Target, a DUF6980 family protein from Nocardia cyriacigeorgica: MSKLPHGCEDMSVAVTSEDFPIEYDKQFREYGLRILDGGSSILTISFCPFCGAPLPESKRDAWFDALDALGLEPGDPDIPDDMLTDAWWAGEESGPA

Starting antibody Fv: VH: EVQLVESGGGLVQPGGSLRLSCATSGFTFSIFSMSWVRQPPGKALEWLGFIRDEDDGGTTEYSASVKGRFSISRDNSQSILYLQMNTLRAEDSATYYCARSLFRDAILDYWGQGTSVTVSS VL: DIVMTQSPSSLAVSAGEKVTMSCKSSQSLLNSNNVRNDLAWYQQKPGQSPKLLIYWGDRRLSGVPDRFTGSGSGTDFTLTINGVQAEDLAVYYCKQQAGPSTFGGGTKLELK

This is the structural model for those sequences.
Amino acid sequence: MSKLPHGCEDMSVAVTSEDFPIEYDKQFREYGLRILDGGSSILTISFCPFCGAPLPESKRDAWFDALDALGLEPGDPDIPDDMLTDAWWAGEESGPA
Amino acid sequence: EVQLVESGGGLVQPGGSLRLSCATSGFTFSIFSMSWVRQPPGKALEWLGFIRDEDDGGTTEYSASVKGRFSISRDNSQSILYLQMNTLRAEDSATYYCARSLFRDAILDYWGQGTSVTVSS
Amino acid sequence: DIVMTQSPSSLAVSAGEKVTMSCKSSQSLLNSNNVRNDLAWYQQKPGQSPKLLIYWGDRRLSGVPDRFTGSGSGTDFTLTINGVQAEDLAVYYCKQQAGPSTFGGGTKLELK
């Protein structure tokens, strides 16, 4: 299991528990709430509900930029597996620039 | 390269059970959410439910029409998706498809060719 | 459940013509963050399984010809085929994933 980008212990327990409807999307670095309606919808959140701190920014736009740089489109079987996990961004230094 | 192949369809009596398999290849199965969709002859598509990838706990969700009768499971070591269908009814007669989710959404980018299920007395 | 209504149920056009078809949802498909629409379009040619054409309302999947355009937002969506070709003979379905996924009833495209 990849290291979580937010260091709050309560959040870490929640995202690994089957009993909590809180998810972490490691591909895009997004935290969200499951909508418990029998579907797949996630409400993305910007603040930790346990400690109140801002959560890390989404990597979704950066992911599409990286895909464009490779000349690939979503669903392409040639997309490296690293881009389907957190490996494509987790080695980057945090912070501006 | 991405392939999904359903099998296990056939003729079954009402009240019976059937297990469908979806063999996958050409992608890392364990990191994808997967769906089952059916289509009665000459009718519209109907989404049945999905199973989340391993990192999301492999949990399942079902449409109201099949909840309690159908269950979805996966074998990540063999890259196989399953649909267990119990208490079958005539209205369950359809072609059954497995499909891969593009993201964590139920946007279905690759589909199998389908397997036919007929529930008839 | 979110009801998806497609119209017309069928239409016939000549090759080269522009076709539009409608998909309406019983509630808004803009996600909770108002970033994207949870609506996709699928094509099913006779005897084949469905294929994804467009996701998030207007984004074309890799390999889908430029003549296919998705538009709309919220509850009203349109699929447009600009310059219909013989291989476009199919039933077109919209599907929402904002709640438990539901498909529309489909629009059957026929060529004269």
């Amino acid at each position: 299991m990849s290291k979580l980008p937010h260091g709050c212990e309560d959040m870490s327990v929640a995202v690994t528990s089957e009993d909590f409807p809180i998810e972490y999307d490691k591909q895009f670095r997004e935290y969200g709430l499951r909508i418990l309606d029998g579907g797949s919808s996630i409400l993305t959140i910007s603040f930790c509900p346990f400690c109140g701190a801002p959560l890390p920014e989404s990597k979704r736009d950066a992911w599409f930029d990286a895909l464009d740089a490779l000349g690939l489109e979503p669903g392409d079987p040639d997309i490296p597996d690293d881009m389907l996990t957190d490996a494509w961004w987790a080695g980057e230094e945090s912070g501006p620039a | 390269e991405v392939q999904l192949v359903e099998s296990g369809g056939g003729l079954v009596q009402p009240g019976g059970s059937l297990r469908l398999s979806c063999a996958t290849s050409g992608f890392t199965f364990s990191i994808f959410s997967m769906s089952w969709v059916r289509q009665p002859p000459g009718k519209a598509l109907e989404w049945l439910g999905f199973i989340r990838d391993e990192d999301d706990g492999g949990t399942t969700e079902y449409s109201a029409s099949v909840k309690g009768r159908f269950s979805i499971s996966r074998d990540n070591s063999q890259s196989i998706l399953y649909l267990q269908m119990n208490t079958l009814r005539a209205e369950d007669s359809a072609t059954y498809y497995c499909a891969r989710s593009l993201f964590r959404d139920a946007i279905l980018d690759y589909w199998g060719q389908g397997t036919s299920v007929t529930v008839s007395s | 459940d979110i009801v998806m209504t497609q119209s017309p149920s069928s239409l016939a056009v000549s090759a080269g013509e522009k076709v539009t078809m409608s998909c309406k949802s019983s509630q808004s498909l803009l996600n909770s963050n108002n970033v994207r629409n949870d609506l996709a379009w699928y094509q099913q040619k006779p005897g084949q399984s469905p294929k994804l054409l467009i996701y998030w309302g207007d984004r074309r999947l890799s390999g889908v010809p430029d003549r296919f355009t998705g538009s709309g937002s919220g509850t009203d969506f349109t699929l447009t085929i600009n310059g219909v070709q013989a291989e476009d003979l199919a039933v077109y379905y919209c599907k929402q994933q904002a709640g438990p996924s539901t498909f529309g009833g489909g629009t059957k495209l026929e060529l004269k």

The site spans the target's strands around E23, D25 and R34, a loop from D37 to S41, a loop around P74, and helical residues including R60, W63, F64 and L84. Antibody residues are labelled VH or VL and numbered sequentially along each chain. All structures and changes in binding are computed, and none is measured. Each variant is compared with the template, the best design up to that point.

With VH D105A installed, the Fv is predicted to be a far inferior binder. The CDR-H3 aspartate only grazes target S40, yet the alanine variant cannot be placed reliably on the target. The contacts do not explain this, although the carboxylate may help shape the loop.

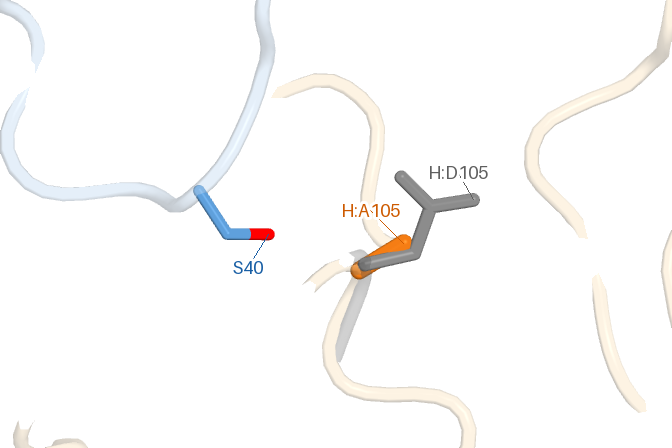
VH D105A overlaid on the template's pose near target S40, with the old side chain gray, the new one orange and target residues blue. Dashes in these pictures mark polar contacts in a single prediction; the text goes by what most predictions agree on, which may be fewer bonds.

The VH D55N variant is expected to bind more weakly than the template. In CDR-H2, the aspartate forms a salt bridge with target K26. Asparagine still packs against the lysine and hydrogen-bonds to it, but carries no charge. Since the two side chains are similar in size, the charge is probably what matters.

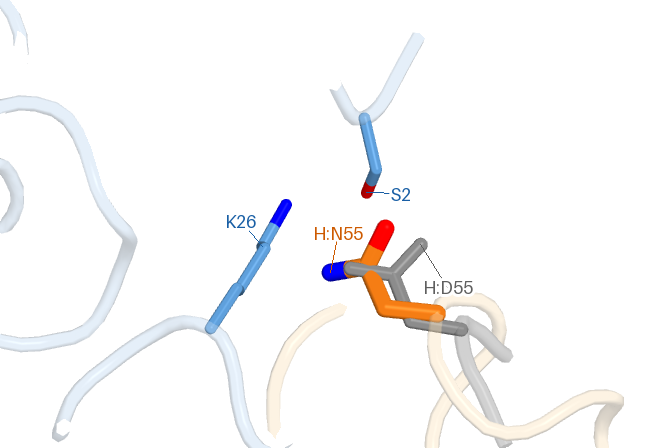
VH D55N with target S2 and K26.

The predicted effect of VH F50L on binding is negative. The CDR-H2 phenylalanine lies against target G39 and S40, and with leucine the placement of the Fv becomes uncertain. Glycine leaves the backbone exposed, and a flat ring plausibly covers it better than a smaller, branched side chain.

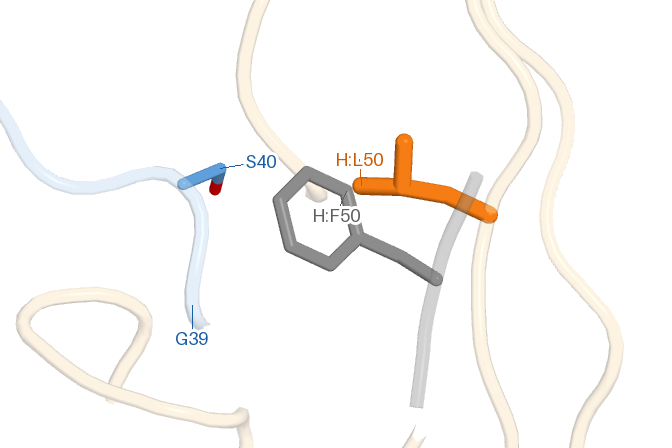
VH F50L with target G39 and S40.

Swapping in VH I31S/VL R59E is predicted to leave the Fv a weaker binder. The CDR-H1 isoleucine packs against target L84 and the CDR-L2 arginine brushes target F64, whereas neither replacement holds a steady contact. The VH T28 hydrogen bond to target D81 also disappears, though VL N33 gains contacts with target L43 and T44. Lost nonpolar packing is a likely cost, but the two mutations are not tested separately.

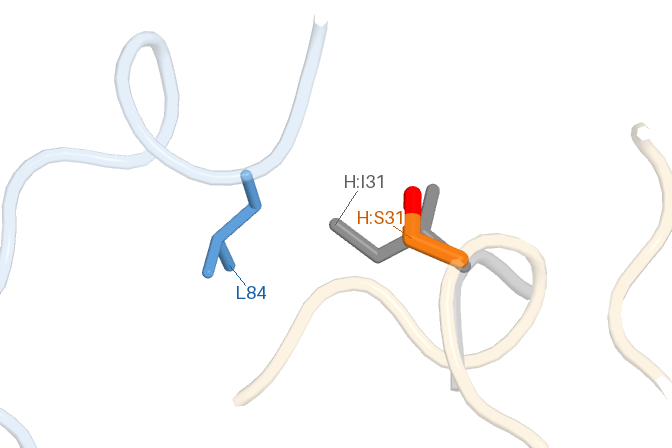
VH I31S with target L84.

With VH F103Y installed, the modelled Fv is a far inferior binder. This CDR-H3 phenylalanine nestles among target F28, W63 and P74, and tyrosine yields no dependable binding mode. The only addition is a hydroxyl, which suggests that this hydrophobic pocket lacks either the room or a hydrogen-bonding partner for it.

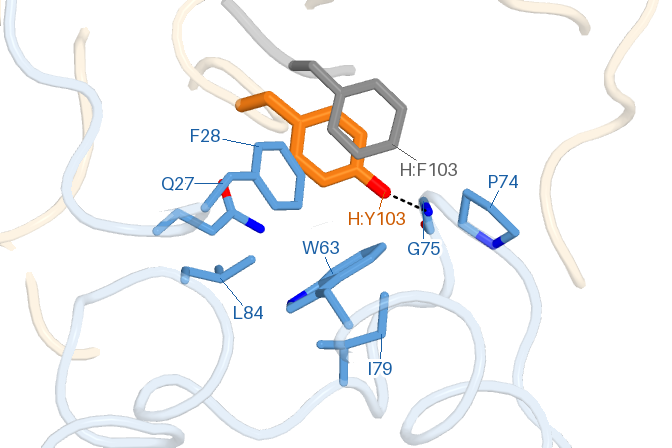
VH F103Y with target Q27, F28, W63, P74, G75, I79 and L84.

The VH G57R/T59W variant is computed to bind about as strongly as the template, which is kept. The original CDR-H2 residues hardly reach the target. Arginine hydrogen-bonds to the backbone of target V15 and packs on T16, but approaches the like-charged R34, while tryptophan rests on target E23 and R34. VH D56 gains a salt bridge to target R34 as VH R52 leaves it, and VH A106 loses its backbone hydrogen bond to target S40. Gains and losses appear to cancel.

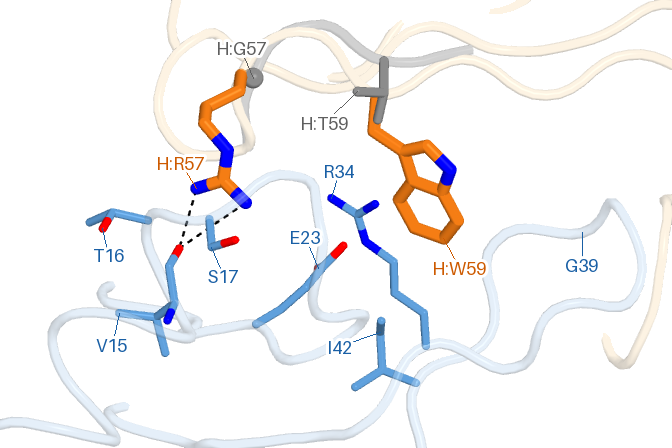
VH G57R/T59W with target V15, T16, S17, E23, R34, G39 and I42.

The predicted effect of VL S62G/A98T is neutral, and neither mutation is retained. Glycine gives up most of the CDR-L2 serine's packing against target E73. In CDR-L3, threonine keeps the hydrogen bond that alanine makes to target S41, as suits a bond made through the backbone. The bond between VH A106 and target S40 again lapses, so it seems dispensable.

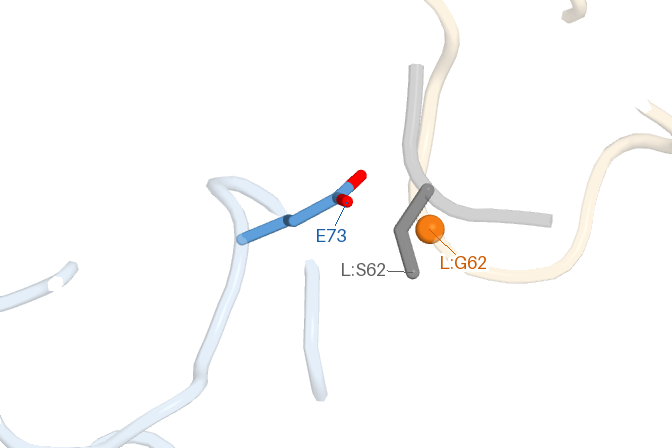
VL S62G with target E73.

Swapping in VH L102F/VL Y55F is expected to weaken binding. Both positions, one in CDR-H3 and one in the framework, pack on target P74 before and after, and VH F102 also reaches target G75. VL S62 gains a hydrogen bond to target D76. However, VH F103 loses contact with target P74, and VH R104 loses its salt bridge to target D25. The bulkier residue at VH 102 may displace its neighbours, though removal of the VL hydroxyl could also contribute.

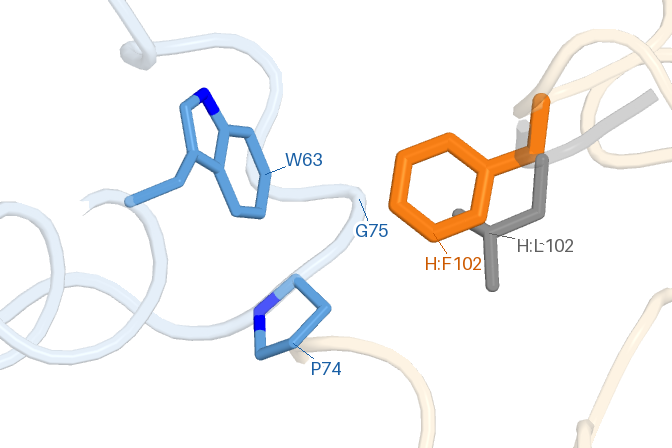
VH L102F with target W63, P74 and G75.

With VH A106K installed, the Fv is predicted to be a much poorer binder. The CDR-H3 alanine hydrogen-bonds through its backbone to target S40, and the lysine variant has no well-defined pose. Because earlier variants lose that bond at no net cost, the likelier problem is fitting a long, charged side chain so close to the target loop.

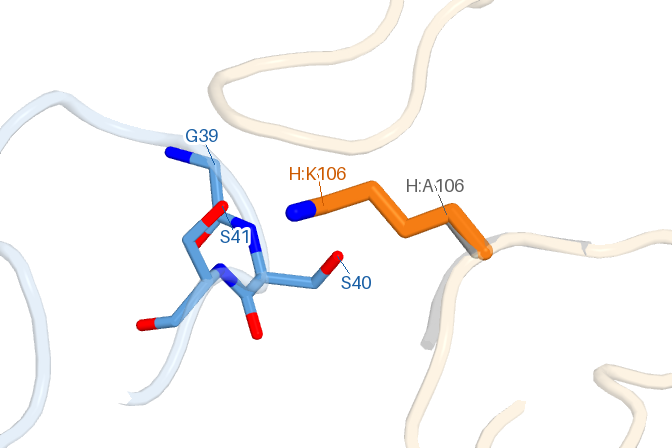
VH A106K overlaid on the template's pose near target G39, S40 and S41.

The VL L61F variant is predicted to bind more strongly than the template and takes its place. The CDR-L2 leucine lightly touches target E73 and P74, and phenylalanine just as lightly touches P74 and G75. VL Q97 loses a backbone hydrogen bond to target S41. These contacts do not account for the gain, although a ring may better complement the proline and glycine surface.

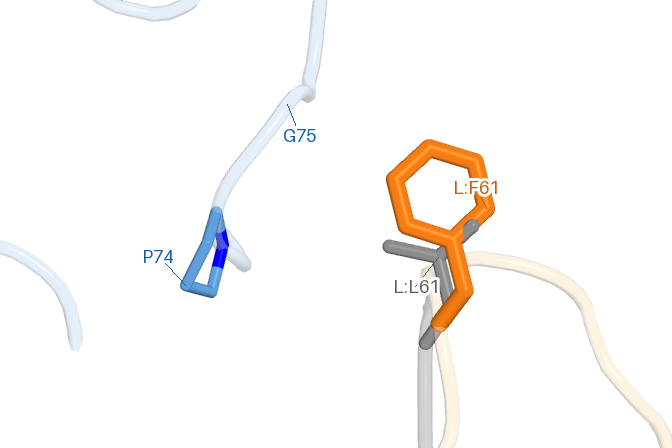
VL L61F with target P74 and G75.

The computed effect of VH R52K/VL R36I on binding is negative. In the current template, the CDR-H2 arginine packs against target R34 despite their like charges and hydrogen-bonds to the backbone of G39. Lysine trades these contacts for a salt bridge with target E23. In CDR-L1, isoleucine replaces an unfavourable charge pairing with packing against target R60. Both changes look electrostatically helpful, but VH F50 and VH E61 lose their packing on target G39 and G38, respectively. A looser hold on that loop may outweigh the benefit, though neither mutation can be blamed alone.

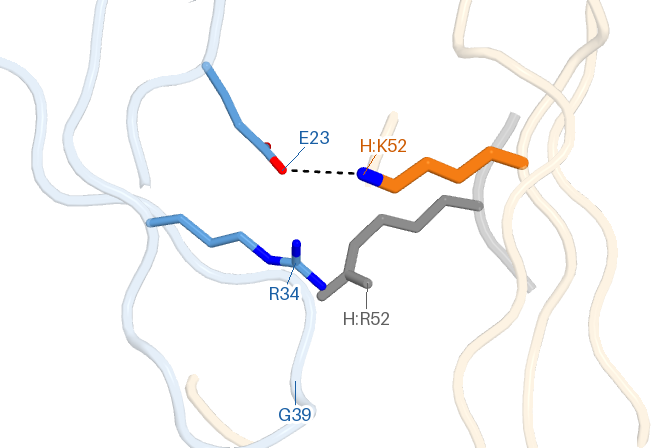
VH R52K with target E23, R34 and G39.

Swapping in VH R104G/VL S62L is predicted to leave the Fv a far weaker binder. The CDR-H3 arginine forms a salt bridge with target D25 and hydrogen-bonds to Q27 and the backbone of L84, while the VL serine rests on target E73. The variant has no reliable pose. Glycine removes the arginine's whole polar network and can make the loop more flexible, so it is the likelier cause, but a cost from leucine is not excluded.

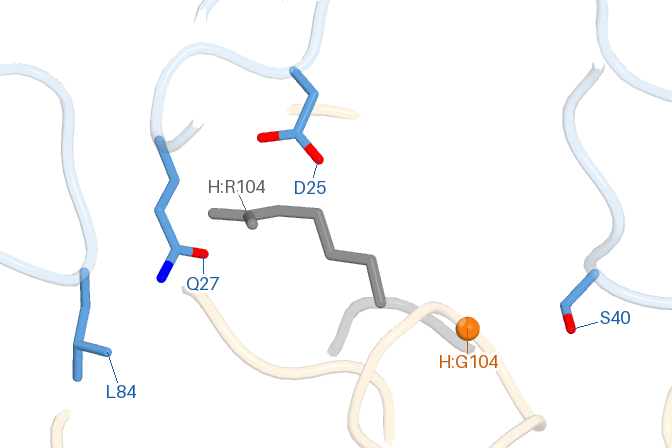
VH R104G overlaid on the template's pose near target D25, Q27, S40 and L84.

With VH F103L installed, the Fv is again expected to be a far inferior binder. The phenylalanine now packs against target F28, W63, F64 and P74, and leucine leaves the complex poorly determined. Taken with the tyrosine result, this suggests that neither hydrophobicity nor aromaticity suffices, and that the pocket needs the shape of an unsubstituted phenyl ring.

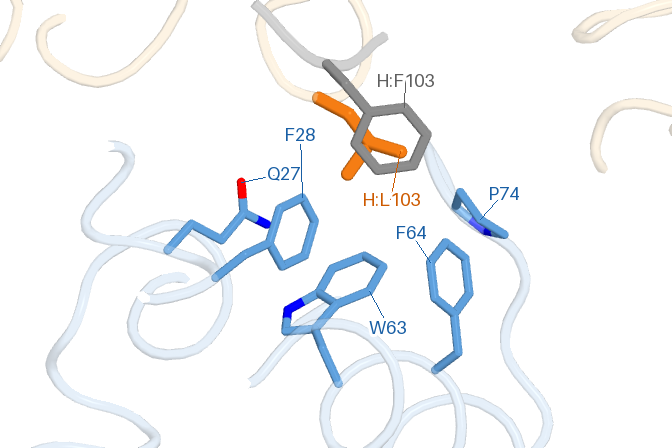
VH F103L with target Q27, F28, W63, F64 and P74.

The VH L102S/Y110W variant is modelled as binding far more weakly than the template. In CDR-H3, the leucine packs on target P74 and the tyrosine hydrogen-bonds to the backbone of target G75. No convincing pose emerges after the change. Serine removes nonpolar surface, and tryptophan replaces the phenol with a larger ring, so either could upset the fit against this loop.

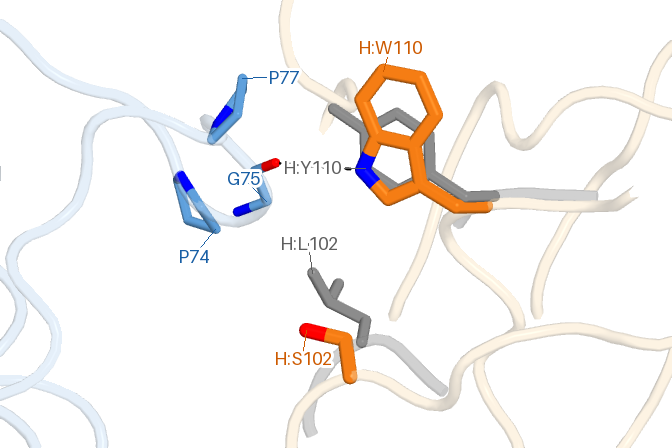
VH L102S/Y110W with target P74, G75 and P77.

The predicted effect of VH S101E/VL A98Y is positive, and both mutations enter the template. Neither serine nor glutamate at this CDR-H3 position contacts the target consistently. The VL tyrosine keeps the backbone hydrogen bond to target S41, as threonine does. The contacts therefore leave the improvement unexplained, and it cannot be assigned to either mutation.

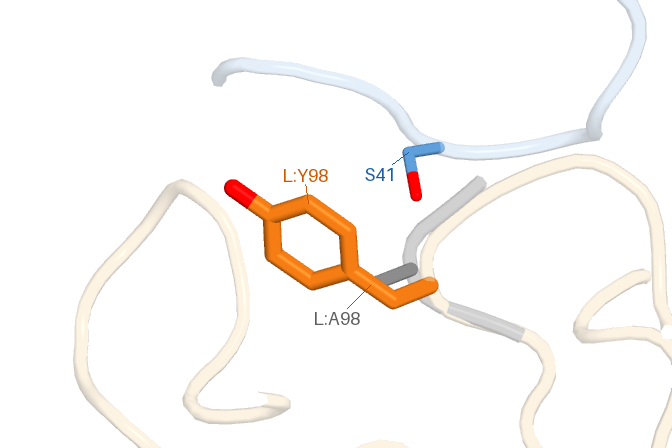
VL A98Y with target S41.

Swapping in VH S33Y/VL R36W is predicted to make the Fv a stronger binder, and both mutations are kept. In CDR-H1, serine has no steady contact, while tyrosine just reaches target E23. In CDR-L1, tryptophan replaces an arginine near the like-charged target R60 and packs against that residue, while VL R59 loses contact with target P74. Relief of repulsion may help, and aromatic rings pair well with arginine. However, isoleucine also removes this charge in a variant predicted to be weaker, and neither VL 36 mutation is tested alone.

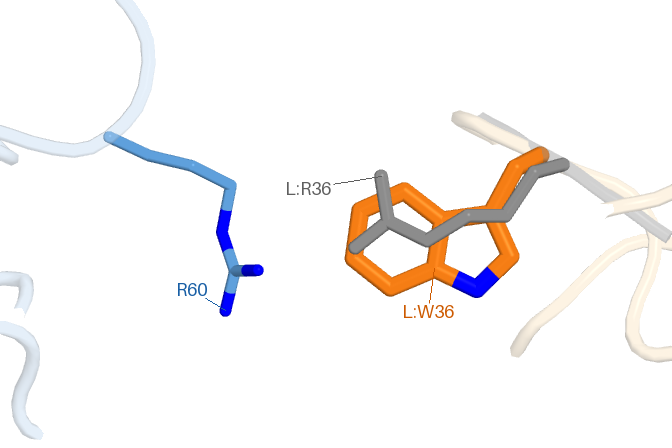
VL R36W with target R60.

The best design carries VH S33Y/S101E and VL R36W/L61F/A98Y. It is predicted to bind far better than the starting Fv, with a confidently modelled interface.

Final sequence: VH: EVQLVESGGGLVQPGGSLRLSCATSGFTFSIFYMSWVRQPPGKALEWLGFIRDEDDGGTTEYSASVKGRFSISRDNSQSILYLQMNTLRAEDSATYYCARELFRDAILDYWGQGTSVTVSS VL: DIVMTQSPSSLAVSAGEKVTMSCKSSQSLLNSNNVWNDLAWYQQKPGQSPKLLIYWGDRRFSGVPDRFTGSGSGTDFTLTINGVQAEDLAVYYCKQQYGPSTFGGGTKLELK

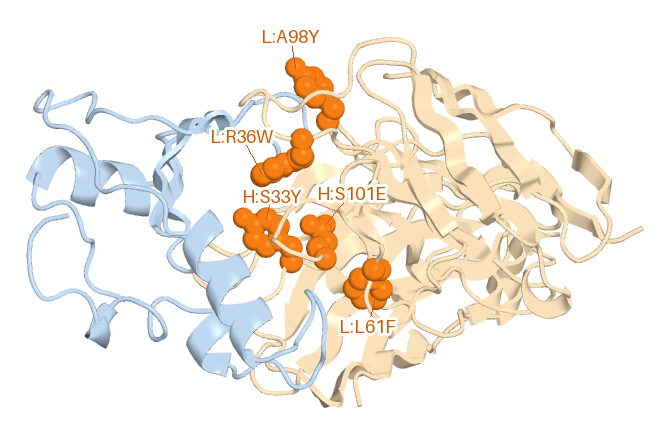
The final complex, with the target pale blue, the Fv pale orange and side chains that differ from the start as orange spheres.

For this target, the predictions favor an interface built on CDR-H3. VH 103 needs phenylalanine in the pocket formed by target F28, W63, F64 and P74, with aspartate kept at VH 105 and a small residue at VH 106. Paired mutations give less direct support for VH R104 against target D25 and Q27, for VH L102 and Y110 along target P74 and G75, and for VH I31 against target L84. In CDR-H2, the predictions favor phenylalanine at VH 50 over target G39 and S40, a negative charge at VH 55 facing target K26, and probably arginine at VH 52.

The predicted gains come from around this core, and each involves a new aromatic residue. Only phenylalanine at VL 61, beside target G75, is supported on its own. VL W36 against target R60 is favored together with VH Y33, and VL Y98 together with VH E101. The changes to avoid are tyrosine or leucine at VH 103, alanine at VH 105, lysine at VH 106, leucine at VH 50, loss of the charge at VH 55, and added bulk that disturbs the existing CDR-H3 contacts.